# Substitutions in a nanobody against a BrnT family toxin

Target, a BrnT family toxin from Eggerthellaceae: MRFEYDQAKSKANLEKHGIDFEEGQRLWGDRNYIQFLVRCRGEERHGILARYGGAVWLAVITYRGSRTRIISIRKATAKEVSIYDKANNR

Starting nanobody (VHH): QVKLEESGGGLVQAGGSLRLSCAASGRTDSINVMGWFRQTPGKERELVAAIQIGVDGTHYADSVKGRFTISRDNAKSTVYLQMNSLKPEDTAVYYCAAHTFTEPGWYWGPGTQVTVSS

Computed backbone of the complex, before any changes:
């Protein structure tokens, strides 16, 4: 999978949420990650819920040709963790 | 449940060097990022340098790149900030900070003053 991102936004994400977009690519190493549509107007955005480092994270992405653009990453809320767990037989 | 203690701040002349240290204690196995922020009066804290524990990545603010170096010891409980070629605009309170997998937000040290005189 090929990733792209804005370097300034990646640094800001580290400052705000404790993860940059380079490290955030490890979310796709969770074989149980789930994807869902989060915005359908204009450029579509998708949510990725994935486990990394013992926590569930939410990444917001868009697809641009064969590349995946990372927009933001944060820790999942309790509701989002429940969604992840239910999708994975929990 | 992470506690941070900084040392190494002080007064230094422009062009000089200082080395800051930060020791983490408590639930240190959950730490995924350690680093330093700094704050001048009337401004928000800004990230100066960070080290990502799991991937051994480093980050620097553009204003310090090439002059400051973050490192950690192999025990992963202590990080250092080597500050070279100091300028008066580096004058600030420097805060050690840690981010964990288990909790949102940063843990903060009490801060150490760095003052660079011309």
């Amino acid at each position: 999978m090929r990733f792209e991102y804005d370097q300034a936004k990646s640094k800001a994400n580290l400052e705000k949420h404790g993860i940059d977009f380079e490290e955030g690519q490890r979310l796709w190493g969770d074989r149980n990650y789930i994807q869902f549509l989060v915005r359908c107007r204009g450029e579509e955005r998708h949510g990725i819920l994935a486990r990394y480092g013992g926590a569930v994270w939410l990444a917001v992405i868009t697809y641009r040709g064969s590349r995946t653009r990372i927009i933001s990453i944060r820790k999942a809320t309790a509701k989002e963790v429940s969604i992840y767990d239910k999708a994975n037989n929990r | 449940q992470v506690k941070l203690e900084e040392s190494g701040g002080g007064l230094v002349q422009a062009g000089g060097s200082l080395r800051l240290s930060c020791a983490a204690s408590g639930r240190t196995d959950s730490i995924n990022v350690m680093g330093w922020f700094r704050q001048t009066p009337g401004k928000e804290r800004e990230l100066v340098a960070a080290i990502q524990i799991g991937v051994d990545g480093t980050h620097y603010a553009d204003s310090v790149k090439g002059r400051f170096t973050i490192s950690r010891d192999n025990a992963k409980s202590t990080v250092y900030l080597q500050m070279n070629s100091l300028k008066p605009e580096d004058t600030a309170v420097y805060y050690c900070a840690a981010h964990t997998f288990t909790e949102p937000g940063w843990y903060w040290g009490p801060g150490t003053q760095v003052t660079v005189s011309s």

## The site

The site spans helical target residues (K11, L14, E15, H17, E23, R26), loop residues (G18, D20, G53) and strand residues (Y52, A55, W57, K75). The nanobody reaches it with all three CDR loops and with framework residues F37 and L47, which rest against target E15. Numbering runs sequentially along each chain rather than by an antibody scheme.

All structures and effects on binding described here are computed, and none is measured. Each trial alters the parent sequence, the best design up to that point, and is compared with it.

## CDR contacts across the site

Trial 1 substitutes V to Q at position 55, in CDR2, and predicted affinity falls sharply. The parent's valine lies against target E23 and R26, whose charged tips sit on stalks of nonpolar carbon. The variant cannot be placed reliably on the target, so its contacts are unknown. A flexible, polar glutamine may cover those stalks less well.

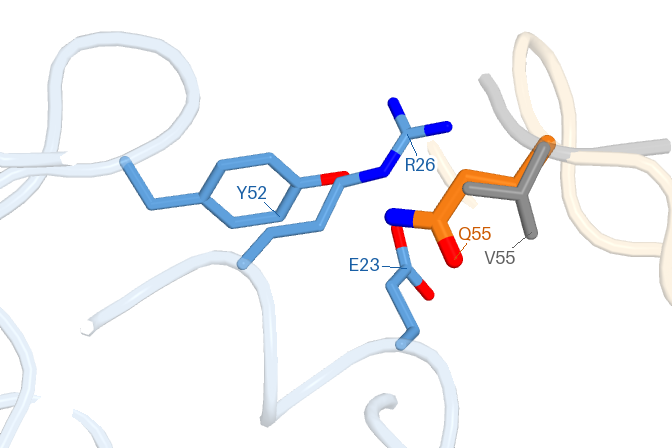
V to Q at position 55, overlaid on the parent's pose near target E23, R26 and Y52, with the old side chain gray, the new one orange and target residues blue. The close-ups each come from a single predicted structure, whose polar contacts are dashed; a bond that most other predictions lack is treated as absent in the text.

Trial 2, H to N at position 99 in CDR3, scores far below the parent sequence. The histidine hydrogen-bonds to the backbone of target H17 and rests against H17 and G18. Asparagine can also form hydrogen bonds, but gives no dependable model of the complex. The missing ring surface is a possible cause.

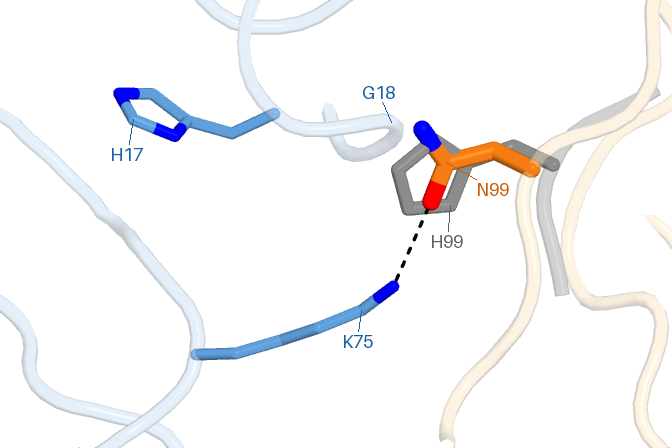
H to N at position 99, with target H17, G18 and K75.

Trial 3 combines H to K at position 59, in CDR2, with F to Q at position 101, in CDR3. Predicted affinity is much lower. In the parent, H59 touches target L14 and D20 and hydrogen-bonds to D20, while F101 sits against target Y52, G53 and W57. Both rings give way to flexible polar chains and the binding mode becomes uncertain, with no way to divide the loss between them.

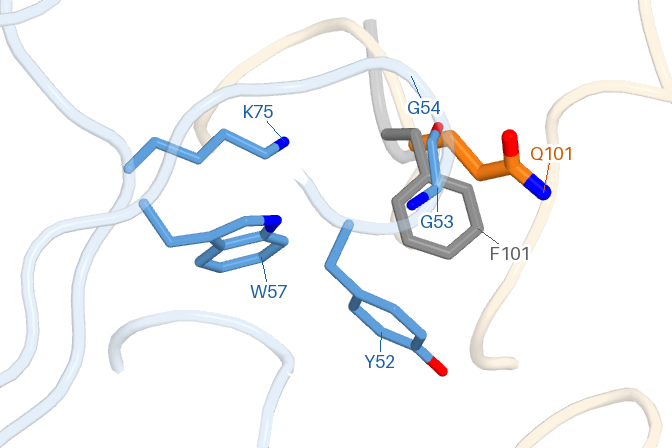
F to Q at position 101, overlaid on the parent's pose near target Y52, G53, W57 and K75.

With V to T at position 55, trial 4 scores below the parent sequence. Threonine keeps valine's branched shape but swaps a methyl for a hydroxyl. It stays against target E23 and hydrogen-bonds to it through both side chain and backbone, but loses contact with target R26. Nearby, the backbone of binder G54 gains a hydrogen bond to R26, while binder Q52 trades its hydrogen bonds to target D20 and E23 for simple contact. The new polar bonds apparently do not repay the lost bonds and nonpolar cover.

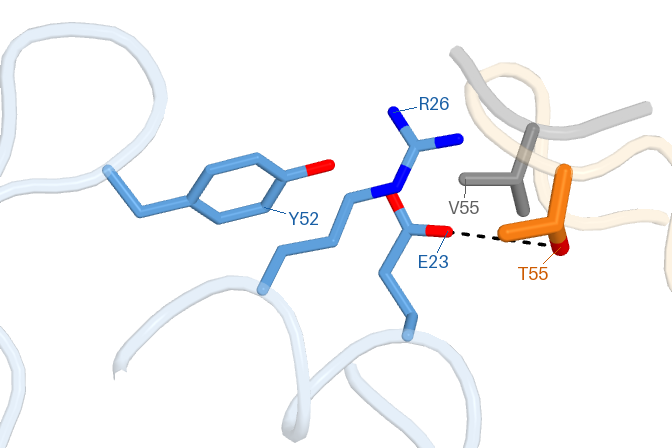
V to T at position 55, with target E23, R26 and Y52.

Trial 5 makes F to Y at position 101, and predicted affinity falls steeply. Only a hydroxyl is added to the ring that meets target Y52, G53 and W57, yet no trustworthy pose results. This aromatic patch may lack room for the oxygen, or a partner to replace the water it would shed.

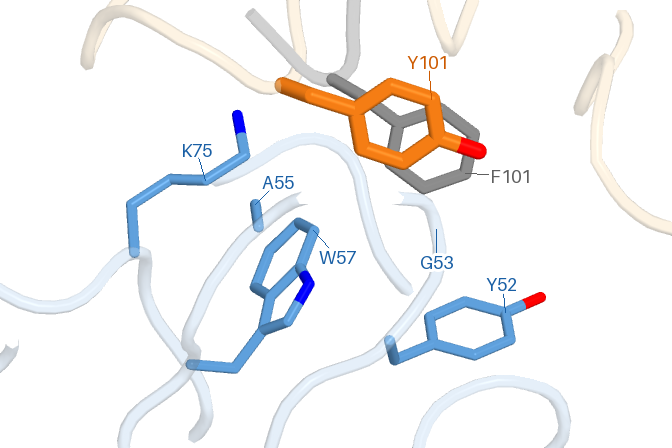
F to Y at position 101, with target Y52, G53, A55, W57 and K75.

Trial 6 pairs V to A at position 33, in CDR1, with V to F at position 55, and scores far below the parent sequence. The parent's valines touch target L14 and G18, and target E23 and R26, respectively. The variant's placement is unresolved. Alanine could leave a gap or phenylalanine could crowd its neighbours, but the trial cannot distinguish these.

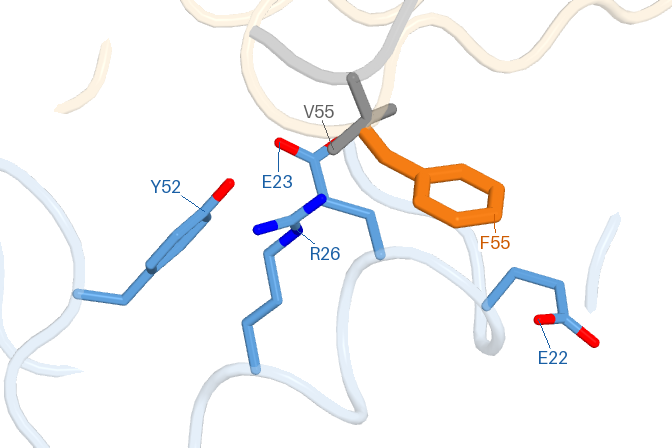
V to F at position 55, with target E22, E23, R26 and Y52.

## CDR3 beside target K75 and E15

For trial 7, T to W at position 102, predicted affinity is much lower. The threonine only grazes target K75, and the tryptophan variant has no reliable docked structure. Binder T100 and E103, on either side, bond to K75 through their backbones, so a bulky side chain might disturb the loop shape they require.

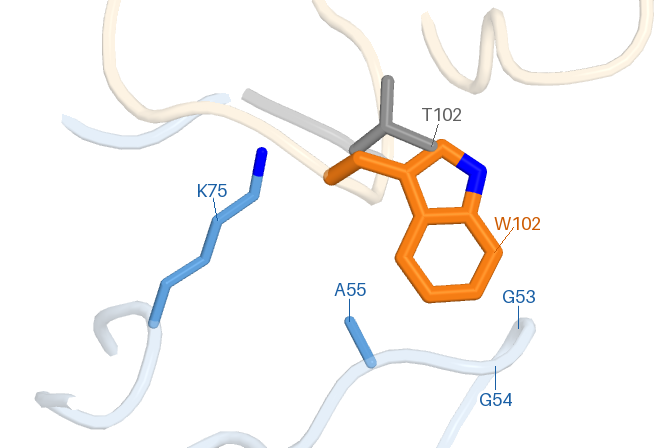
T to W at position 102, with target G53, G54, A55 and K75.

Trial 8 reverses a charge with E to R at position 103, and predicted affinity falls. The backbone hydrogen bond to target K75 survives, as it needs no particular side chain. Elsewhere, binder K65 comes close to target K11, bringing like charges together. That repulsion may contribute, as may a positive arginine near K75.

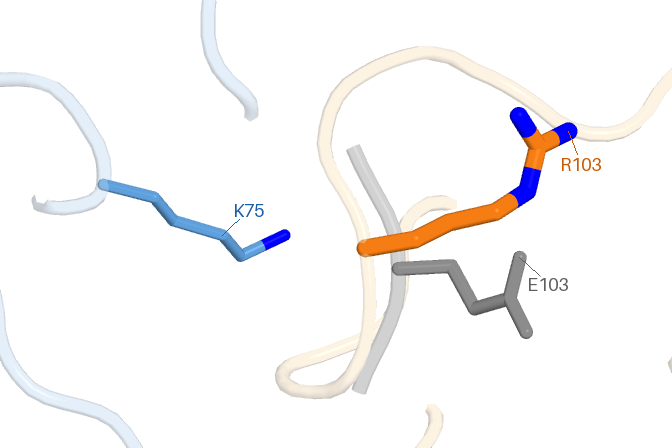
E to R at position 103, with target K75.

Trial 9, W to Y at position 106, scores far below the parent sequence. The tryptophan lies against target E15 and hydrogen-bonds to its backbone. With tyrosine, the model finds no convincing arrangement. Tyrosine is also an aromatic donor, but its hydroxyl sits differently from tryptophan's ring NH and may not reach the same backbone oxygen.

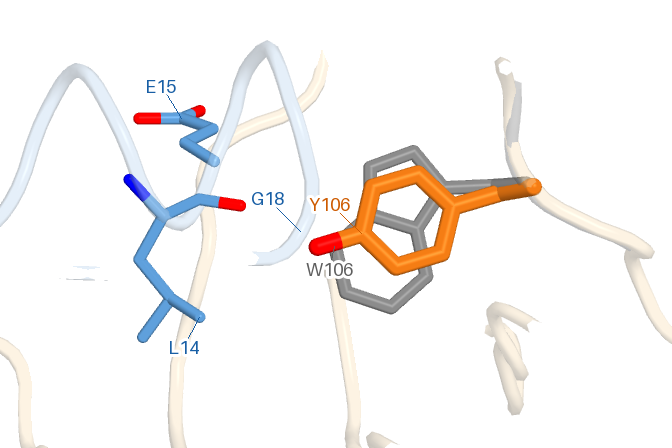
W to Y at position 106, overlaid on the parent's pose near target L14, E15 and G18.

## The surface around target L14 and G18

Trial 10 substitutes H to F at position 59, and predicted affinity rises. Histidine's contact and hydrogen bond with target D20 disappear. Phenylalanine keeps the contact with target L14 and adds one with target K11. A nonpolar ring against leucine and the carbon chain of lysine seems worth more than the polar bond, which must compete with water. This variant becomes the parent sequence.

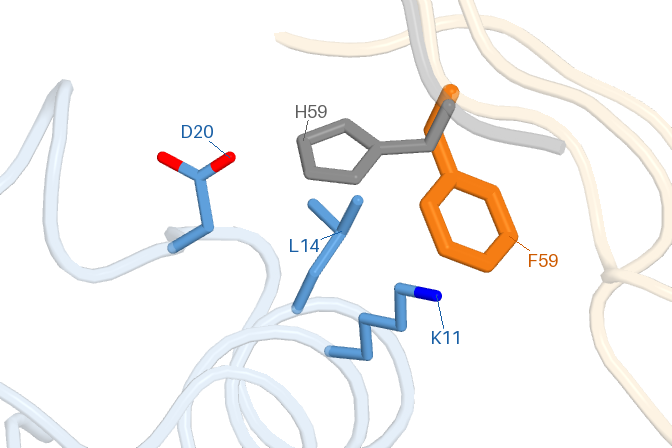
H to F at position 59, with target K11, L14 and D20.

Trial 11 joins V to N at position 33 with E to D at position 103, and predicted affinity is far lower. In this parent, V33 touches target L14 and the backbone of E103 bonds to target K75. The variant's contacts cannot be read with confidence. A polar amide beside leucine could be costly, and aspartate could alter the loop's shape, but neither is tested alone.

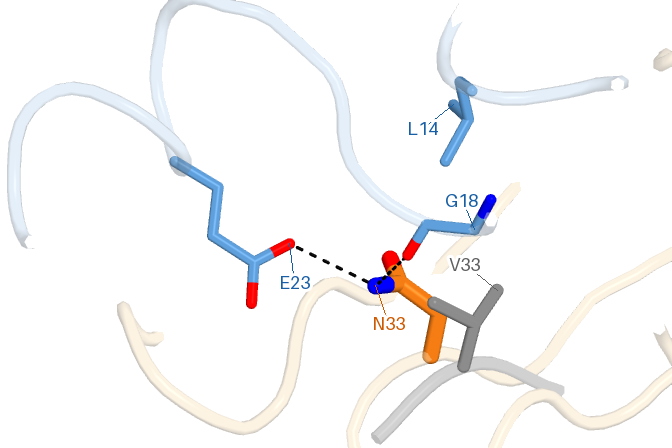
V to N at position 33, with target L14, G18 and E23.

With N to D at position 32, in CDR1, and E to I at position 103, trial 12 scores far below the parent sequence. Binder N32 hydrogen-bonds to the backbone of target G18, and aspartate lacks its donor group. Isoleucine removes a negative charge near target K75 and branches close to the backbone that bonds to it. No settled pose emerges, and either substitution could be responsible.

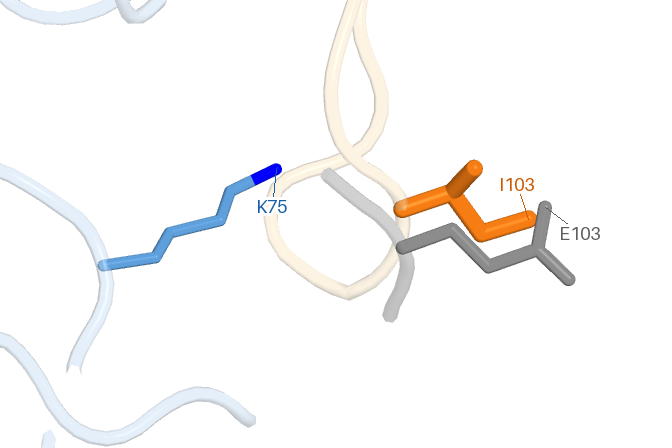
E to I at position 103, with target K75.

Trial 13 repeats H to N at position 99, now alongside F59, and predicted affinity again falls sharply. Histidine's bond to the target H17 backbone and its contact with H17 and G18 give way to an undetermined binding mode. The gain at position 59 evidently does not make asparagine tolerable.

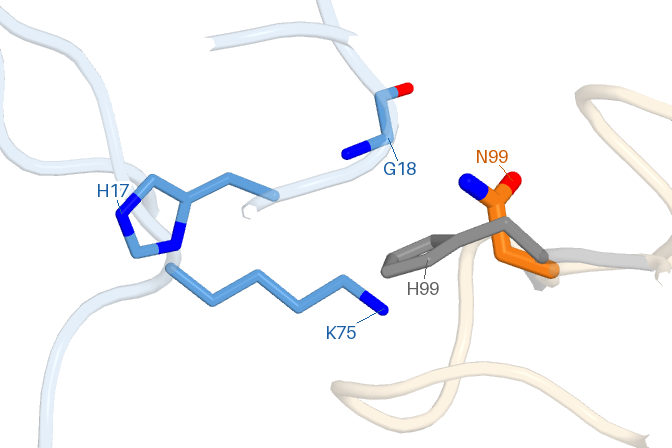
H to N at position 99, overlaid on the parent's pose near target H17, G18 and K75.

Trial 14 makes H to F at position 99 and T to S at position 102. Predicted affinity is higher. Phenylalanine stays against target H17 and G18 without histidine's hydrogen bond, and serine, like threonine, only brushes target K75. Binder N32 also loses its bond to the G18 backbone, and binder T100 its bond to K75. A flat nonpolar face may suit the exposed backbone at glycine well enough to offset these losses, although this trial cannot credit either substitution alone. Both enter the parent sequence.

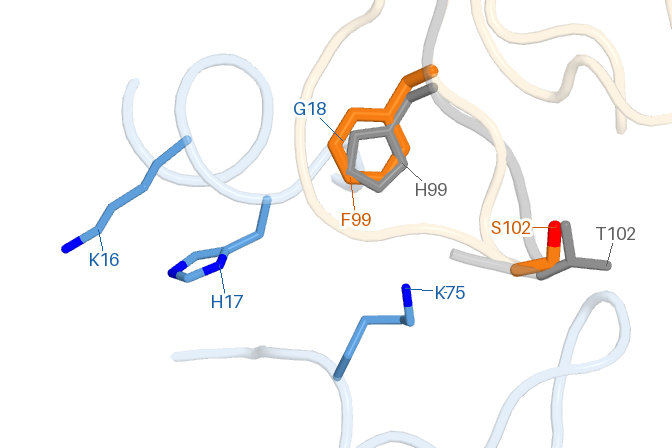
H to F at position 99 and T to S at position 102, with target K16, H17, G18 and K75.

## Positions facing target E23, R26 and H17

Trial 15, V to I at position 55, scores above the parent sequence and is carried forward. Isoleucine touches the same target residues, E23 and R26, so the contacts alone do not explain the gain. Its extra carbon may cover their stalks more fully while keeping valine's branching. That reading fits the lower predicted affinity with polar glutamine and threonine and, less certainly, with phenylalanine in a double substitution.

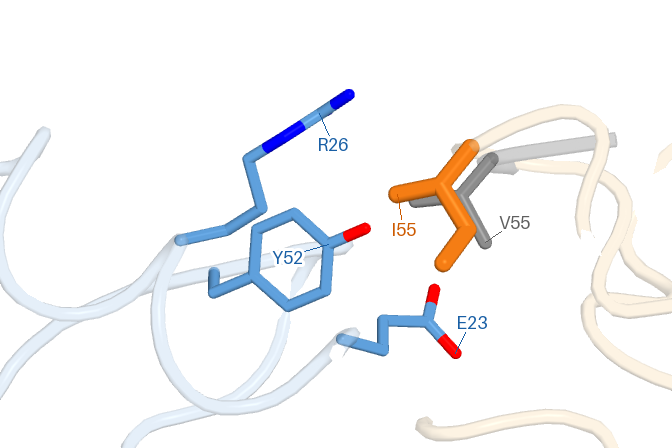
V to I at position 55, with target E23, R26 and Y52.

Trial 16 combines F to G at position 99 with S to D at position 102, and predicted affinity falls a long way. Glycine removes the ring covering target H17 and G18, while aspartate adds charge at a position that scarcely meets target K75. The complex is no longer modelled reliably. Loss of the ring would agree with the asparagine trials, but aspartate may share the blame.

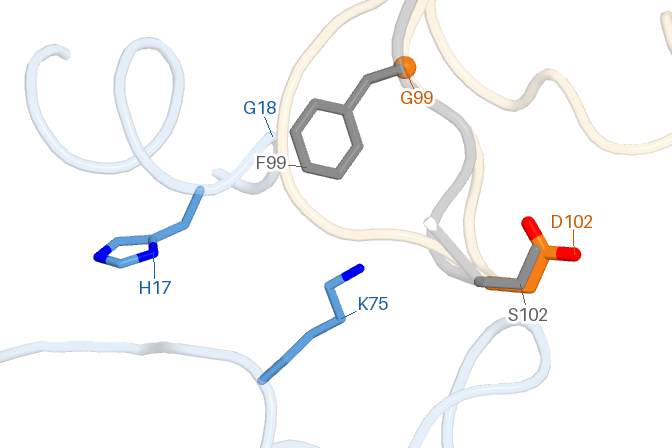
F to G at position 99 and S to D at position 102, overlaid on the parent's pose near target H17, G18 and K75.

In trial 17, G to T at position 54 and P to D at position 104 together score far below the parent sequence. Threonine, like glycine, only skims target E23, R26 and Y52. Aspartate contacts target K75 more fully than proline does, and binder V33 regains contact with target L14, but binder E103 loses its backbone bond to K75. Glycine permits unusual backbone angles and proline restricts them, so either substitution might reshape its loop unfavorably.

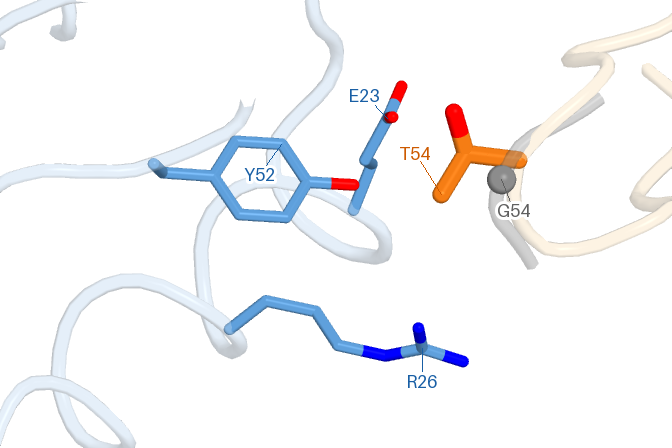
G to T at position 54, with target E23, R26 and Y52.

Trial 18 reverts F to H at position 99, and predicted affinity is much lower. Histidine keeps the contact with target H17 and G18 and restores the hydrogen bond to the H17 backbone. Binder T100 recovers its bond to target K75, while binder K65 approaches the like-charged target K11. As a single substitution, this shows that the model prefers phenylalanine in this parent, despite the restored bonds. It also suggests that position 99 drives the gain in trial 14.

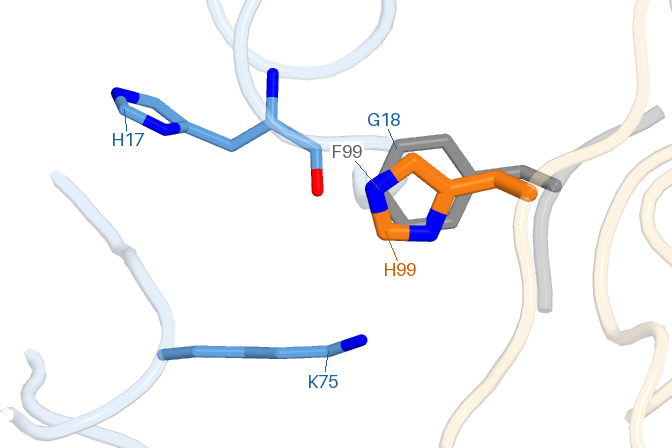
F to H at position 99, with target H17, G18 and K75.

## The whole interface

The best design overall comes from trial 15 and carries V to I at position 55, H to F at positions 59 and 99, and T to S at position 102. Its predicted affinity is far higher than the starting nanobody's, and its interface is modelled with confidence.

Final sequence: QVKLEESGGGLVQAGGSLRLSCAASGRTDSINVMGWFRQTPGKERELVAAIQIGIDGTFYADSVKGRFTISRDNAKSTVYLQMNSLKPEDTAVYYCAAFTFSEPGWYWGPGTQVTVSS

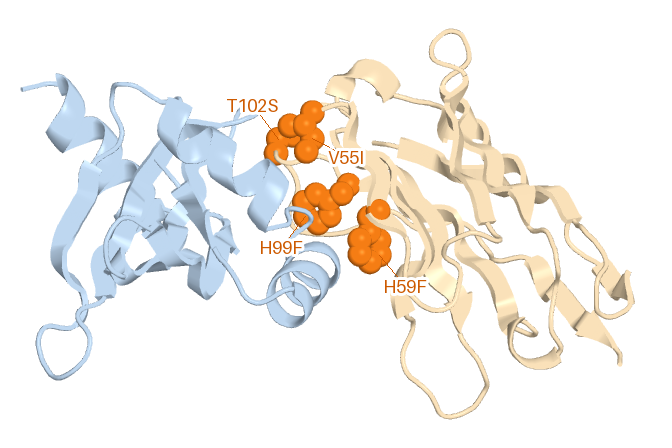
The final complex, with the target pale blue, the binder pale orange and the side chains that differ from the start as orange spheres.

## What this target wants from a binder

The predictions favor nonpolar side chains fitted to a largely polar surface. Binder position 59 does best with phenylalanine against target K11 and L14, and position 99 with phenylalanine over target H17 and G18. Position 55 favors a branched aliphatic residue, isoleucine above valine, against target E23 and R26. Position 101 favors an unmodified phenyl ring at target Y52, G53 and W57, and in the final model it also touches E23.

Polar anchors complete the modelled interface. Binder W106 and the backbone of framework L47 bond to target E15, with F37 alongside. Binder Q52 bonds to target D20, and the backbones of binder F101 and E103 bond to target K75. A small residue at position 102 appears to suit that loop, though serine's own contribution is untested.

The predictions argue against polar replacements at positions 55 and 99, tyrosine at 101 or 106, tryptophan at 102 and arginine at 103. Changes at positions 32, 33, 54 and 104 lower predicted affinity only as parts of pairs, so they call for more tentative caution. Added hydrogen bonds are a poor guide here: where a variant trades nonpolar surface for them, the predictions favor the nonpolar fit.